Mutations in a minibinder against a 3-keto-disaccharide hydrolase domain

The surface covered by the binder consisted mostly of loops, around a few strand residues, on a 3-keto-disaccharide hydrolase domain-containing protein from the Bacteroidota/Chlorobiota group. It mixed aromatic rings with many acidic and a few basic side chains. The binder was a helical minibinder of 64 residues. All structures and outcomes here were computed, and binding was never measured.

Target sequence: MQTNFKYALLLFLAFGLSNLVSAQKMDNEKNEDWISLFNGKNLDGWKVGNHADTFSVSDGAIKVAGPTAHLFYEGELENHDFTNFEFKATVMTKPGANSGIYIHTAYQEDGWPSQGYEVQVNNSQEDWKRTGSLYGIVDIRETYVKDNEWYTEYIKVEGKRIIVKINDIVTVDYTEPDNPKRGEGEKNRVLGSGTFALQGHDPGSVVFYKDIRVRLLP

Starting binder sequence: GELSEEEAKEMLKQIKEYQEARDEGEADEDVPDELRMFIGMTEEELRSLSAALLQRLAELKAAR

Modelled complex:
Amino acid sequence: MQTNFKYALLLFLAFGLSNLVSAQKMDNEKNEDWISLFNGKNLDGWKVGNHADTFSVSDGAIKVAGPTAHLFYEGELENHDFTNFEFKATVMTKPGANSGIYIHTAYQEDGWPSQGYEVQVNNSQEDWKRTGSLYGIVDIRETYVKDNEWYTEYIKVEGKRIIVKINDIVTVDYTEPDNPKRGEGEKNRVLGSGTFALQGHDPGSVVFYKDIRVRLLP
Amino acid sequence: GELSEEEAKEMLKQIKEYQEARDEGEADEDVPDELRMFIGMTEEELRSLSAALLQRLAELKAAR
């Protein structure tokens, strides 16, 4: 009796430990599946149209400060053409800053990227559409994070579904309808495939991005 | 000519007022006279104008 209980307890402990190791393995494999899009040192793999001076690298982060410009991922991963993915970046805004993360977009030398969607970065600017909005589609009035504090902006695209999280708070869960209603000049605000871009809005909008990573989905 | 600091600030305020009115569902015919210049502009066009005005203000500040 006592010997059988001793072996049964060891089996439960070994089973529990095996589950912990398996969970740790799965968590490590998820972390290893995340691929960095930013090397922390320079803008290799990224392209700016006009006003390249808006983007620089400072202390392991991309600093956004300057005239209107956009920084496009043009590295070799997936030939910078992503369909289904999870994306995350660690972001910090200075007071009054406006920025954004584009998905399913394409390089554009001037203006605002016309293709894909923008996930907003704005904690205190006069534009009421706040951080975690799917800009002009599902807009957020609440502010979940503060200027001068680092937070995580997470974007998942799977089929026609877009999920946005700010520090694990789901701000957007949007399913694009067939033939979505779009205004004049916004007809390319649709899912497809494409790259990422970071927005430089205006000289008063100072933002930092680091730990920019993507995890591919089938 | 080029916009003065006061003109740029006033236009930024007006763009914000128009965007808020449109987002709240106001019809174009109910838009105040001073905001009618923005009727028909896309969200992207309004953002571009706002960014240009902020750029202008930054230039004026640097010239002081």

Each mutant was made from, and compared with, the best design up to that point, called the working design. The first mutation, Q55T, lay in helix 3 of the binder. Q55 had no assignable contacts, because the starting design could not be placed reliably on the target. The mutant ranked better and became the working design. T55 rested against target P203, which suggests that a short side chain fits beside the proline ring more readily than a long, flexible glutamine.

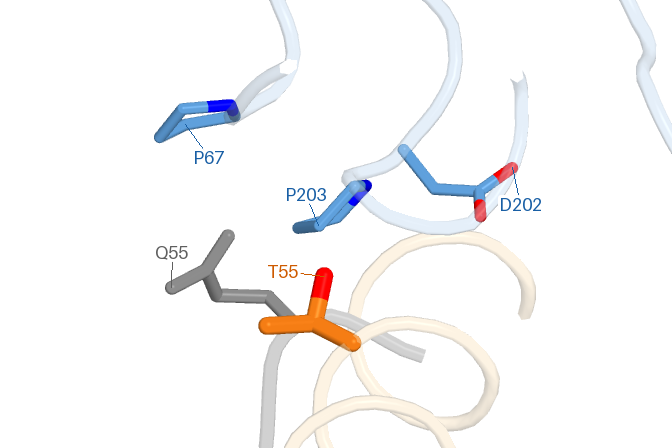
Q55T near target P67, D202 and P203, with the old side chain in gray, the new one in orange and target residues in blue. Dashes in these pictures mark polar contacts in a single prediction; the text goes by what most predictions agree on, which may be fewer bonds.

L54R changed the neighboring leucine, which lay against target D202. The calculation favored it, and it was kept. R54 formed salt bridges with target E126 and D202, hydrogen-bonded to the backbone of G96 and packed against Q125 and D202. Arginine probably preserved the packing of leucine while adding a charge that complemented this acidic patch.

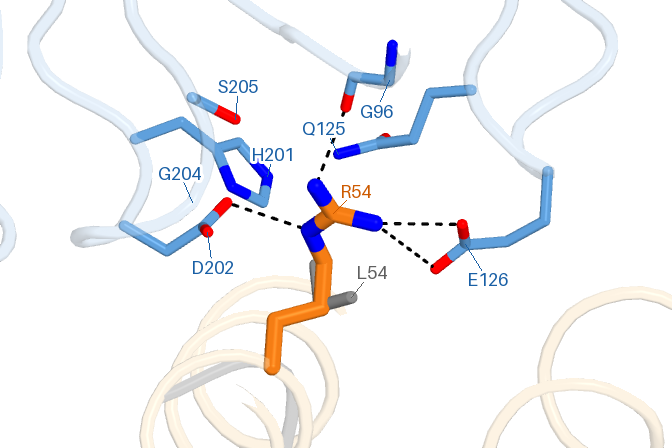
L54R among target G96, Q125, E126 and D202.

In K16M/E20N/E43D, two mutations fell in helix 1, where K16 touched target E126 and E20 formed a salt bridge with target R141. E43, in helix 3, grazed target Y135 and E186. The ranking was essentially unchanged, and the mutant was set aside. M16 still touched E126, N20 hydrogen-bonded to R141 and met target W128, and D43 sat near the like-charged E186. Small gains and losses may have cancelled.

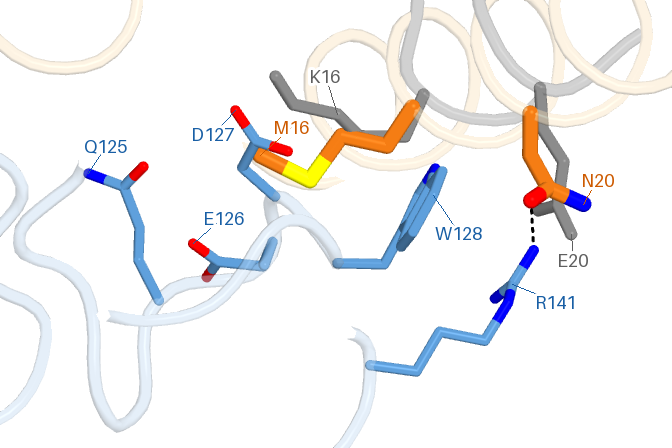
K16M and E20N with target E126, W128 and R141.

L12H/E20D/D23I altered three helix 1 residues: L12 brushed target E126, while E20 and D23 formed salt bridges with target R141 and K129, respectively. This mutant ranked far worse and was discarded. It had no reliable placement, so its contacts could not be read. Disrupted charge pairing was one possible cause, but no single mutation could be blamed.

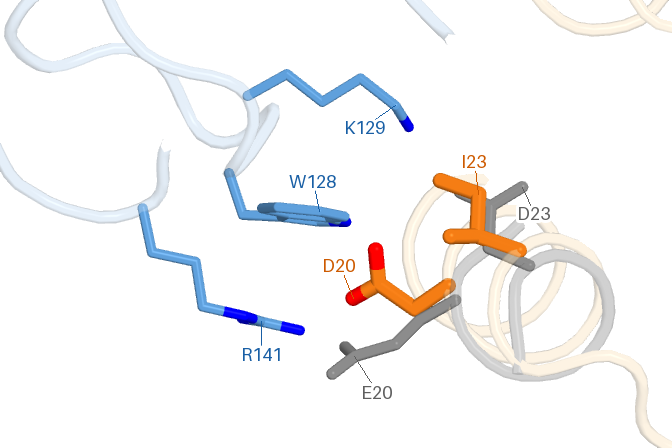
E20D and D23I, overlaid on the earlier design's pose, with target W128, K129 and R141.

R47T replaced a helix 3 arginine that lay against target W112 and Y135 and formed a salt bridge with E118, on a target strand. The calculation strongly disfavored the change, and R47 stayed. The model no longer settled on a binding mode, presumably because threonine had neither the reach nor the charge to engage E118.

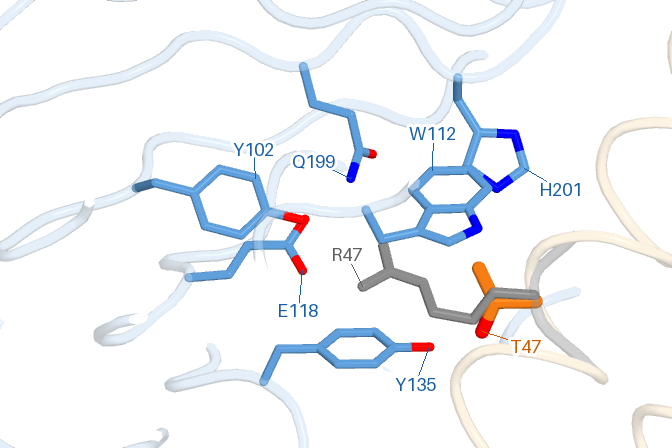
R47T, overlaid on the earlier design's pose, with target W112, E118 and Y135.

R47V put a nonpolar side chain in place of the same arginine, with its salt bridge and aromatic contacts. It too ranked far worse and was dropped, again without a dependable pose. As polar and nonpolar residues of similar shape fared alike, the likely problem was the loss of arginine's length and charge, perhaps compounded by the poor fit of beta-branched residues in helices.

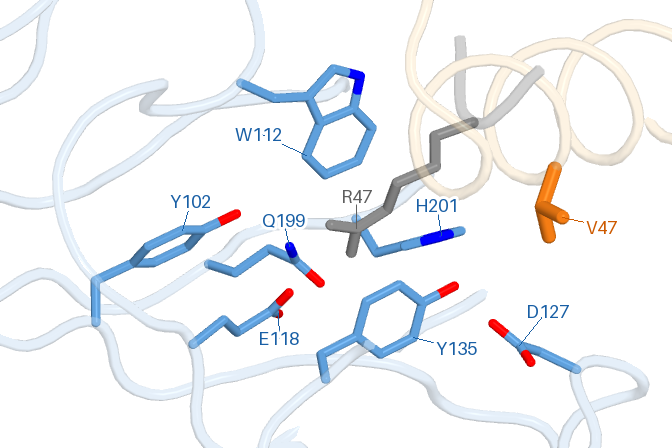
R47V with target W112, E118, Y135 and Q199.

R54T shortened the arginine that bridged target E126 and D202. The mutant was heavily disfavored and was not kept. It could not be positioned with confidence, although the earlier design with L54 could. Threonine therefore probably gave up both the salt bridges and the packing that leucine had offered.

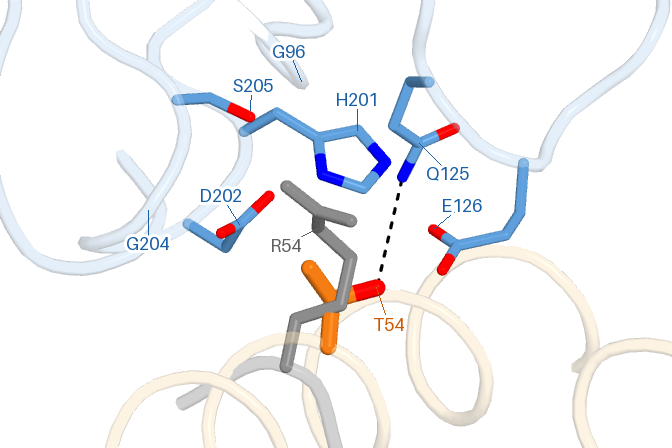
R54T with target G96, Q125, E126 and D202.

E20I/E43M/E44N replaced three binder glutamates. E20 paired with target R141, E43 lightly touched Y135 and E186, and E44 lay against W112. The combination ranked better and was carried forward. I20 packed against target W128, M43 contacted Y135, G136 and E186, and N44 stayed on W112 while adding a backbone hydrogen bond to it. Covering aromatic rings and removing negative charge near an acidic surface could both have helped, though the contributions were not separated.

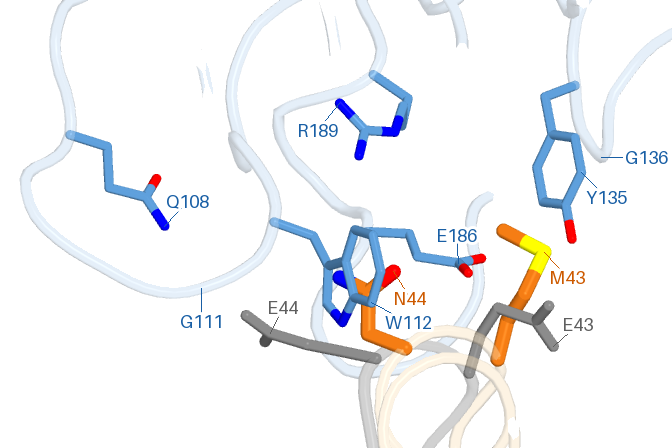
E43M and E44N with target W112, Y135, G136 and E186.

D23V/A51S/R54L involved both contacting helices. D23 touched target W128 and paired with K129, close to the like-charged D139; A51 sat on W112; and R54 bridged E126 and D202. The mutant ranked worse, leaving the working design in place. V23 retained only the W128 contact, and binder K16 also reached that ring. S51 added hydrogen bonds to target T68 and the H201 backbone, while L54 merely packed against Q125 and D202. Given the earlier result for L54R alone, losing the arginine was the likeliest cause.

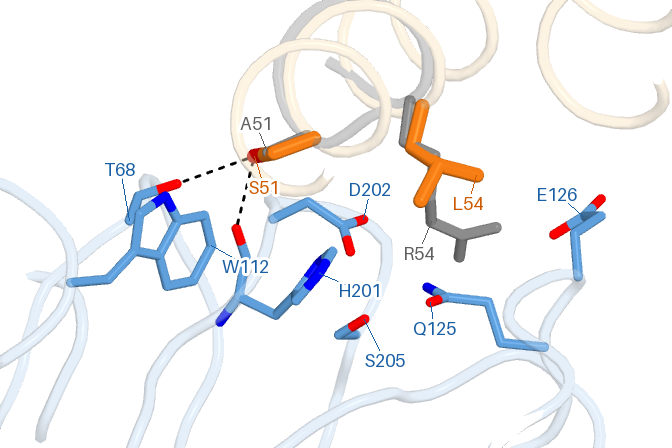
A51S and R54L with target T68, W112, E126, H201 and D202.

E24D/S50M/A58V changed residues with little hold on the target: E24 skimmed R141, S50 had no consistent partner, and A58 just reached P203. The calculation favored this mutant, which became the working design. M50 lay across target E126 and D127 and V58 packed against P203, while D24 made no stable contact in this model. Elsewhere, binder K16 and Q19 met target W128, and R54 gained a hydrogen bond to the G204 backbone. Fuller packing along helix 3 plausibly contributed, although no mutation was tested alone.

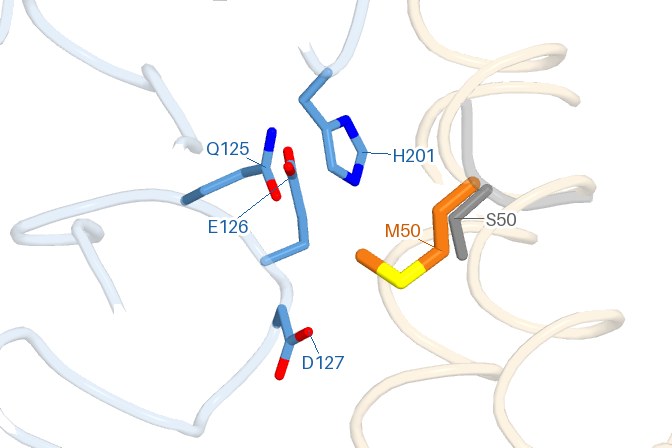
S50M with target Q125, E126, D127 and H201.

T55I enlarged the threonine resting on target P203 and removed its hydroxyl. It ranked far worse, so T55 was retained. I55 still touched P203, but binder V58 no longer did. The extra bulk may have held the end of the helix away from the loop, consistent with threonine also outranking the larger glutamine.

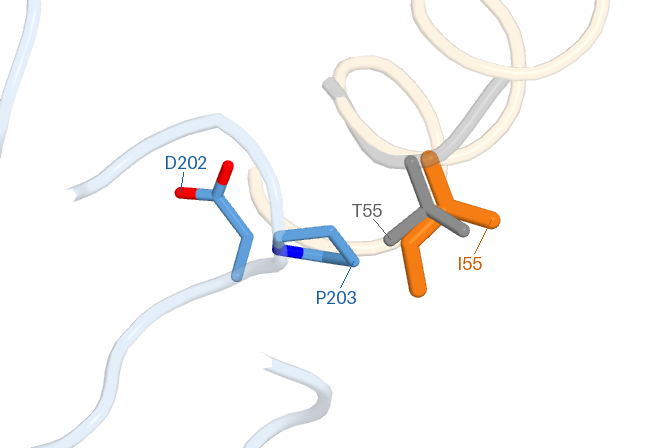
T55I beside target D202 and P203.

K13E/Q19M/R22A lay in helix 1, where Q19 touched target W128 and the other two residues had no regular partner. This set ranked better and was adopted. M19 stayed on W128, while E13 and A22 remained out of contact. Binder D23 switched its salt bridge from target K129 to R141, K16 left W128, and M43 left G136. Methionine may suit the indole ring better than glutamine does, but the contacts did not clearly explain the gain.

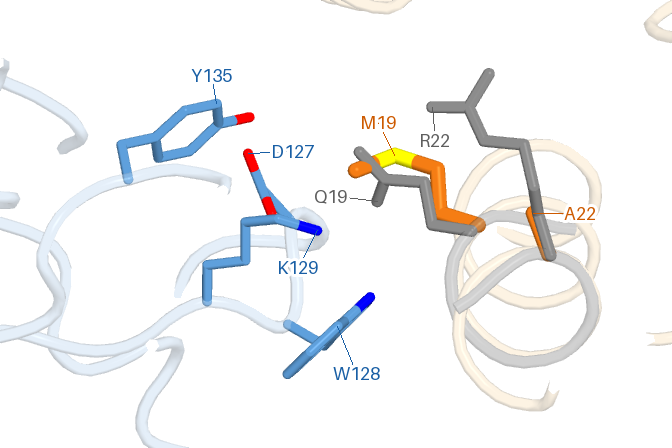
Q19M and R22A with target D127, W128, K129 and Y135.

S4T/L35E/S48D combined two positions away from the interface, in a loop and in helix 2, with the helix 3 serine that hydrogen-bonded to target W112. The calculation showed no real preference, and the working design stood. D48 preserved the hydrogen bond. Binder N44 lost its backbone hydrogen bond to W112 and M50 lost contact with target E126, perhaps offset by D23 no longer lying near the acidic D139.

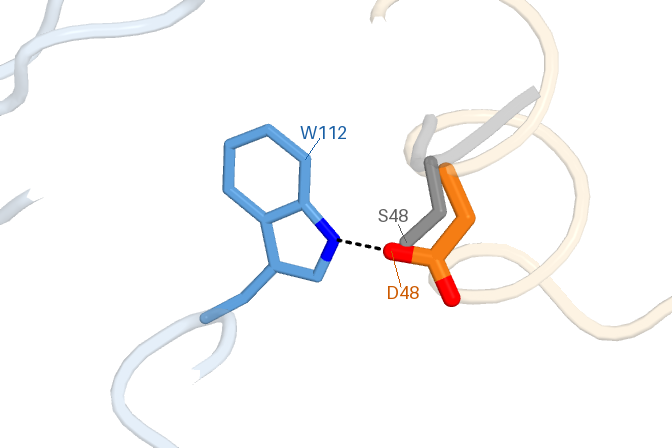
S48D, from S4T/L35E/S48D, beside target W112.

E2K/A21R/S48D changed the same W112-bonded serine, along with a loop residue and a helix 1 residue that lacked lasting target contacts. It ranked about level with the working design and was not adopted. K2 and R21 found no partner, and D48 bonded to W112. The N44 backbone hydrogen bond disappeared again, suggesting that it was dispensable.

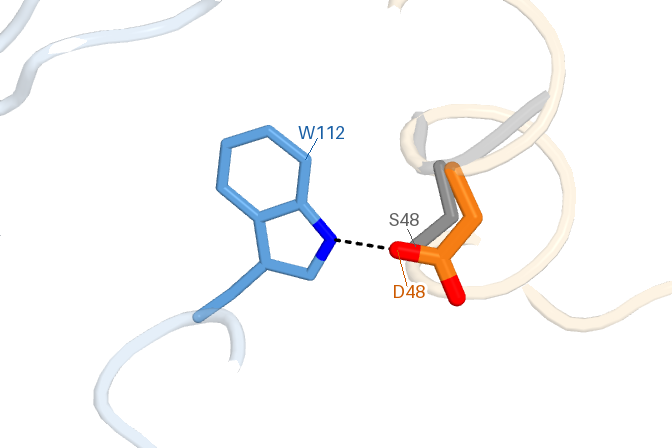
S48D, from E2K/A21R/S48D, beside target W112.

R64Q replaced the binder's C-terminal residue, which had no persistent contact with the target. The ranking hardly moved, and R64 was left in place. Q64 was equally uninvolved, which probably explains the lack of effect.

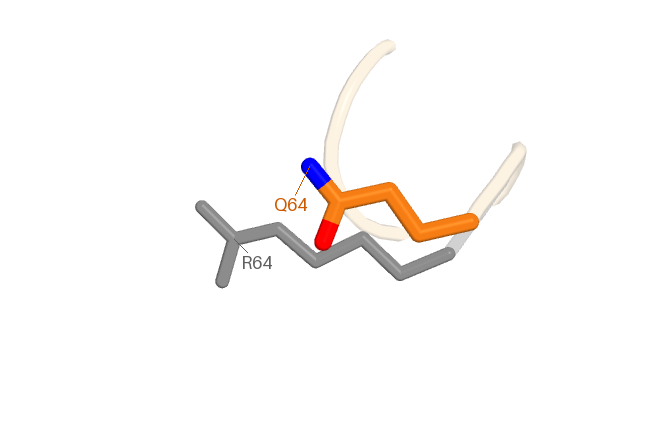
R64Q, with no target residue close enough to be drawn.

S48D was also made alone, at the serine hydrogen-bonded to target W112. It was neither favored nor disfavored, and S48 remained. D48 kept the bond, and binder T42 picked up a contact with target E184. Either side chain can accept a hydrogen bond from tryptophan, which may explain why all three mutants containing D48 were neutral.

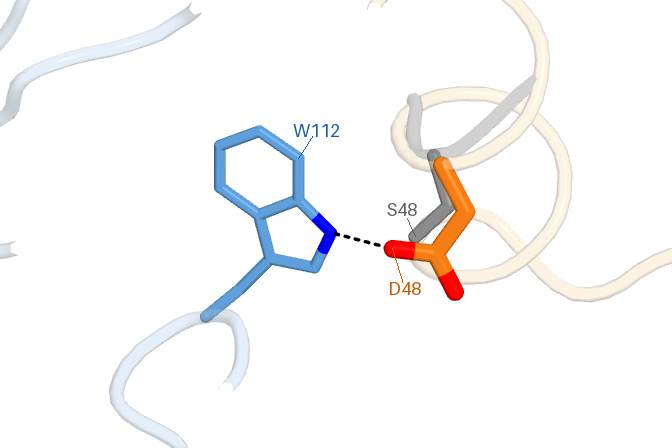
The single mutation S48D beside target W112.

The best design overall carried K13E/Q19M/E20I/R22A/E24D/E43M/E44N/S50M/L54R/Q55T/A58V. It ranked far better than the starting design, and its interface was predicted with confidence. In that model, binder R47 also hydrogen-bonded to target Q199, and D24 joined D23 in pairing with target R141.

Final binder sequence: GELSEEEAKEMLEQIKEYMIAADDGEADEDVPDELRMFIGMTMNELRSLMAALRTRLVELKAAR

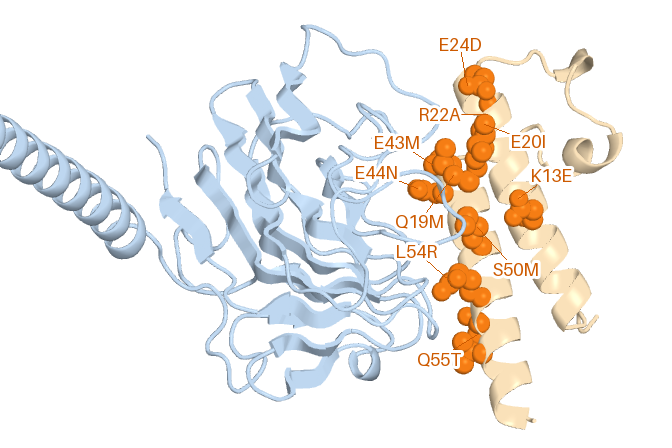
The final complex, with the target in pale blue, the binder in pale orange and side chains that differ from the start as orange spheres.

Taken together, the predictions favored a binder anchored by two arginines on helix 3. R47 reached along target W112 and Y135 to E118, and R54 joined target E126 and D202 to nearby loop backbone. Beside them, position 55 was best served by a compact threonine against target P203. Single mutations supported all three preferences.

Evidence from combined mutations was less direct, but it favored nonpolar side chains around these anchors: M19 and I20 on target W128, M43 on Y135, M50 across E126 and D127, and V58 on P203. Binder N44, A51 and either serine or aspartate at position 48 surrounded target W112, while aspartates at positions 23 and 24 faced target R141. The changes to avoid, according to the predictions, were short, uncharged replacements for either arginine, a larger residue at position 55 and, more tentatively, a nonpolar residue at position 23, which appeared only in combinations that ranked worse.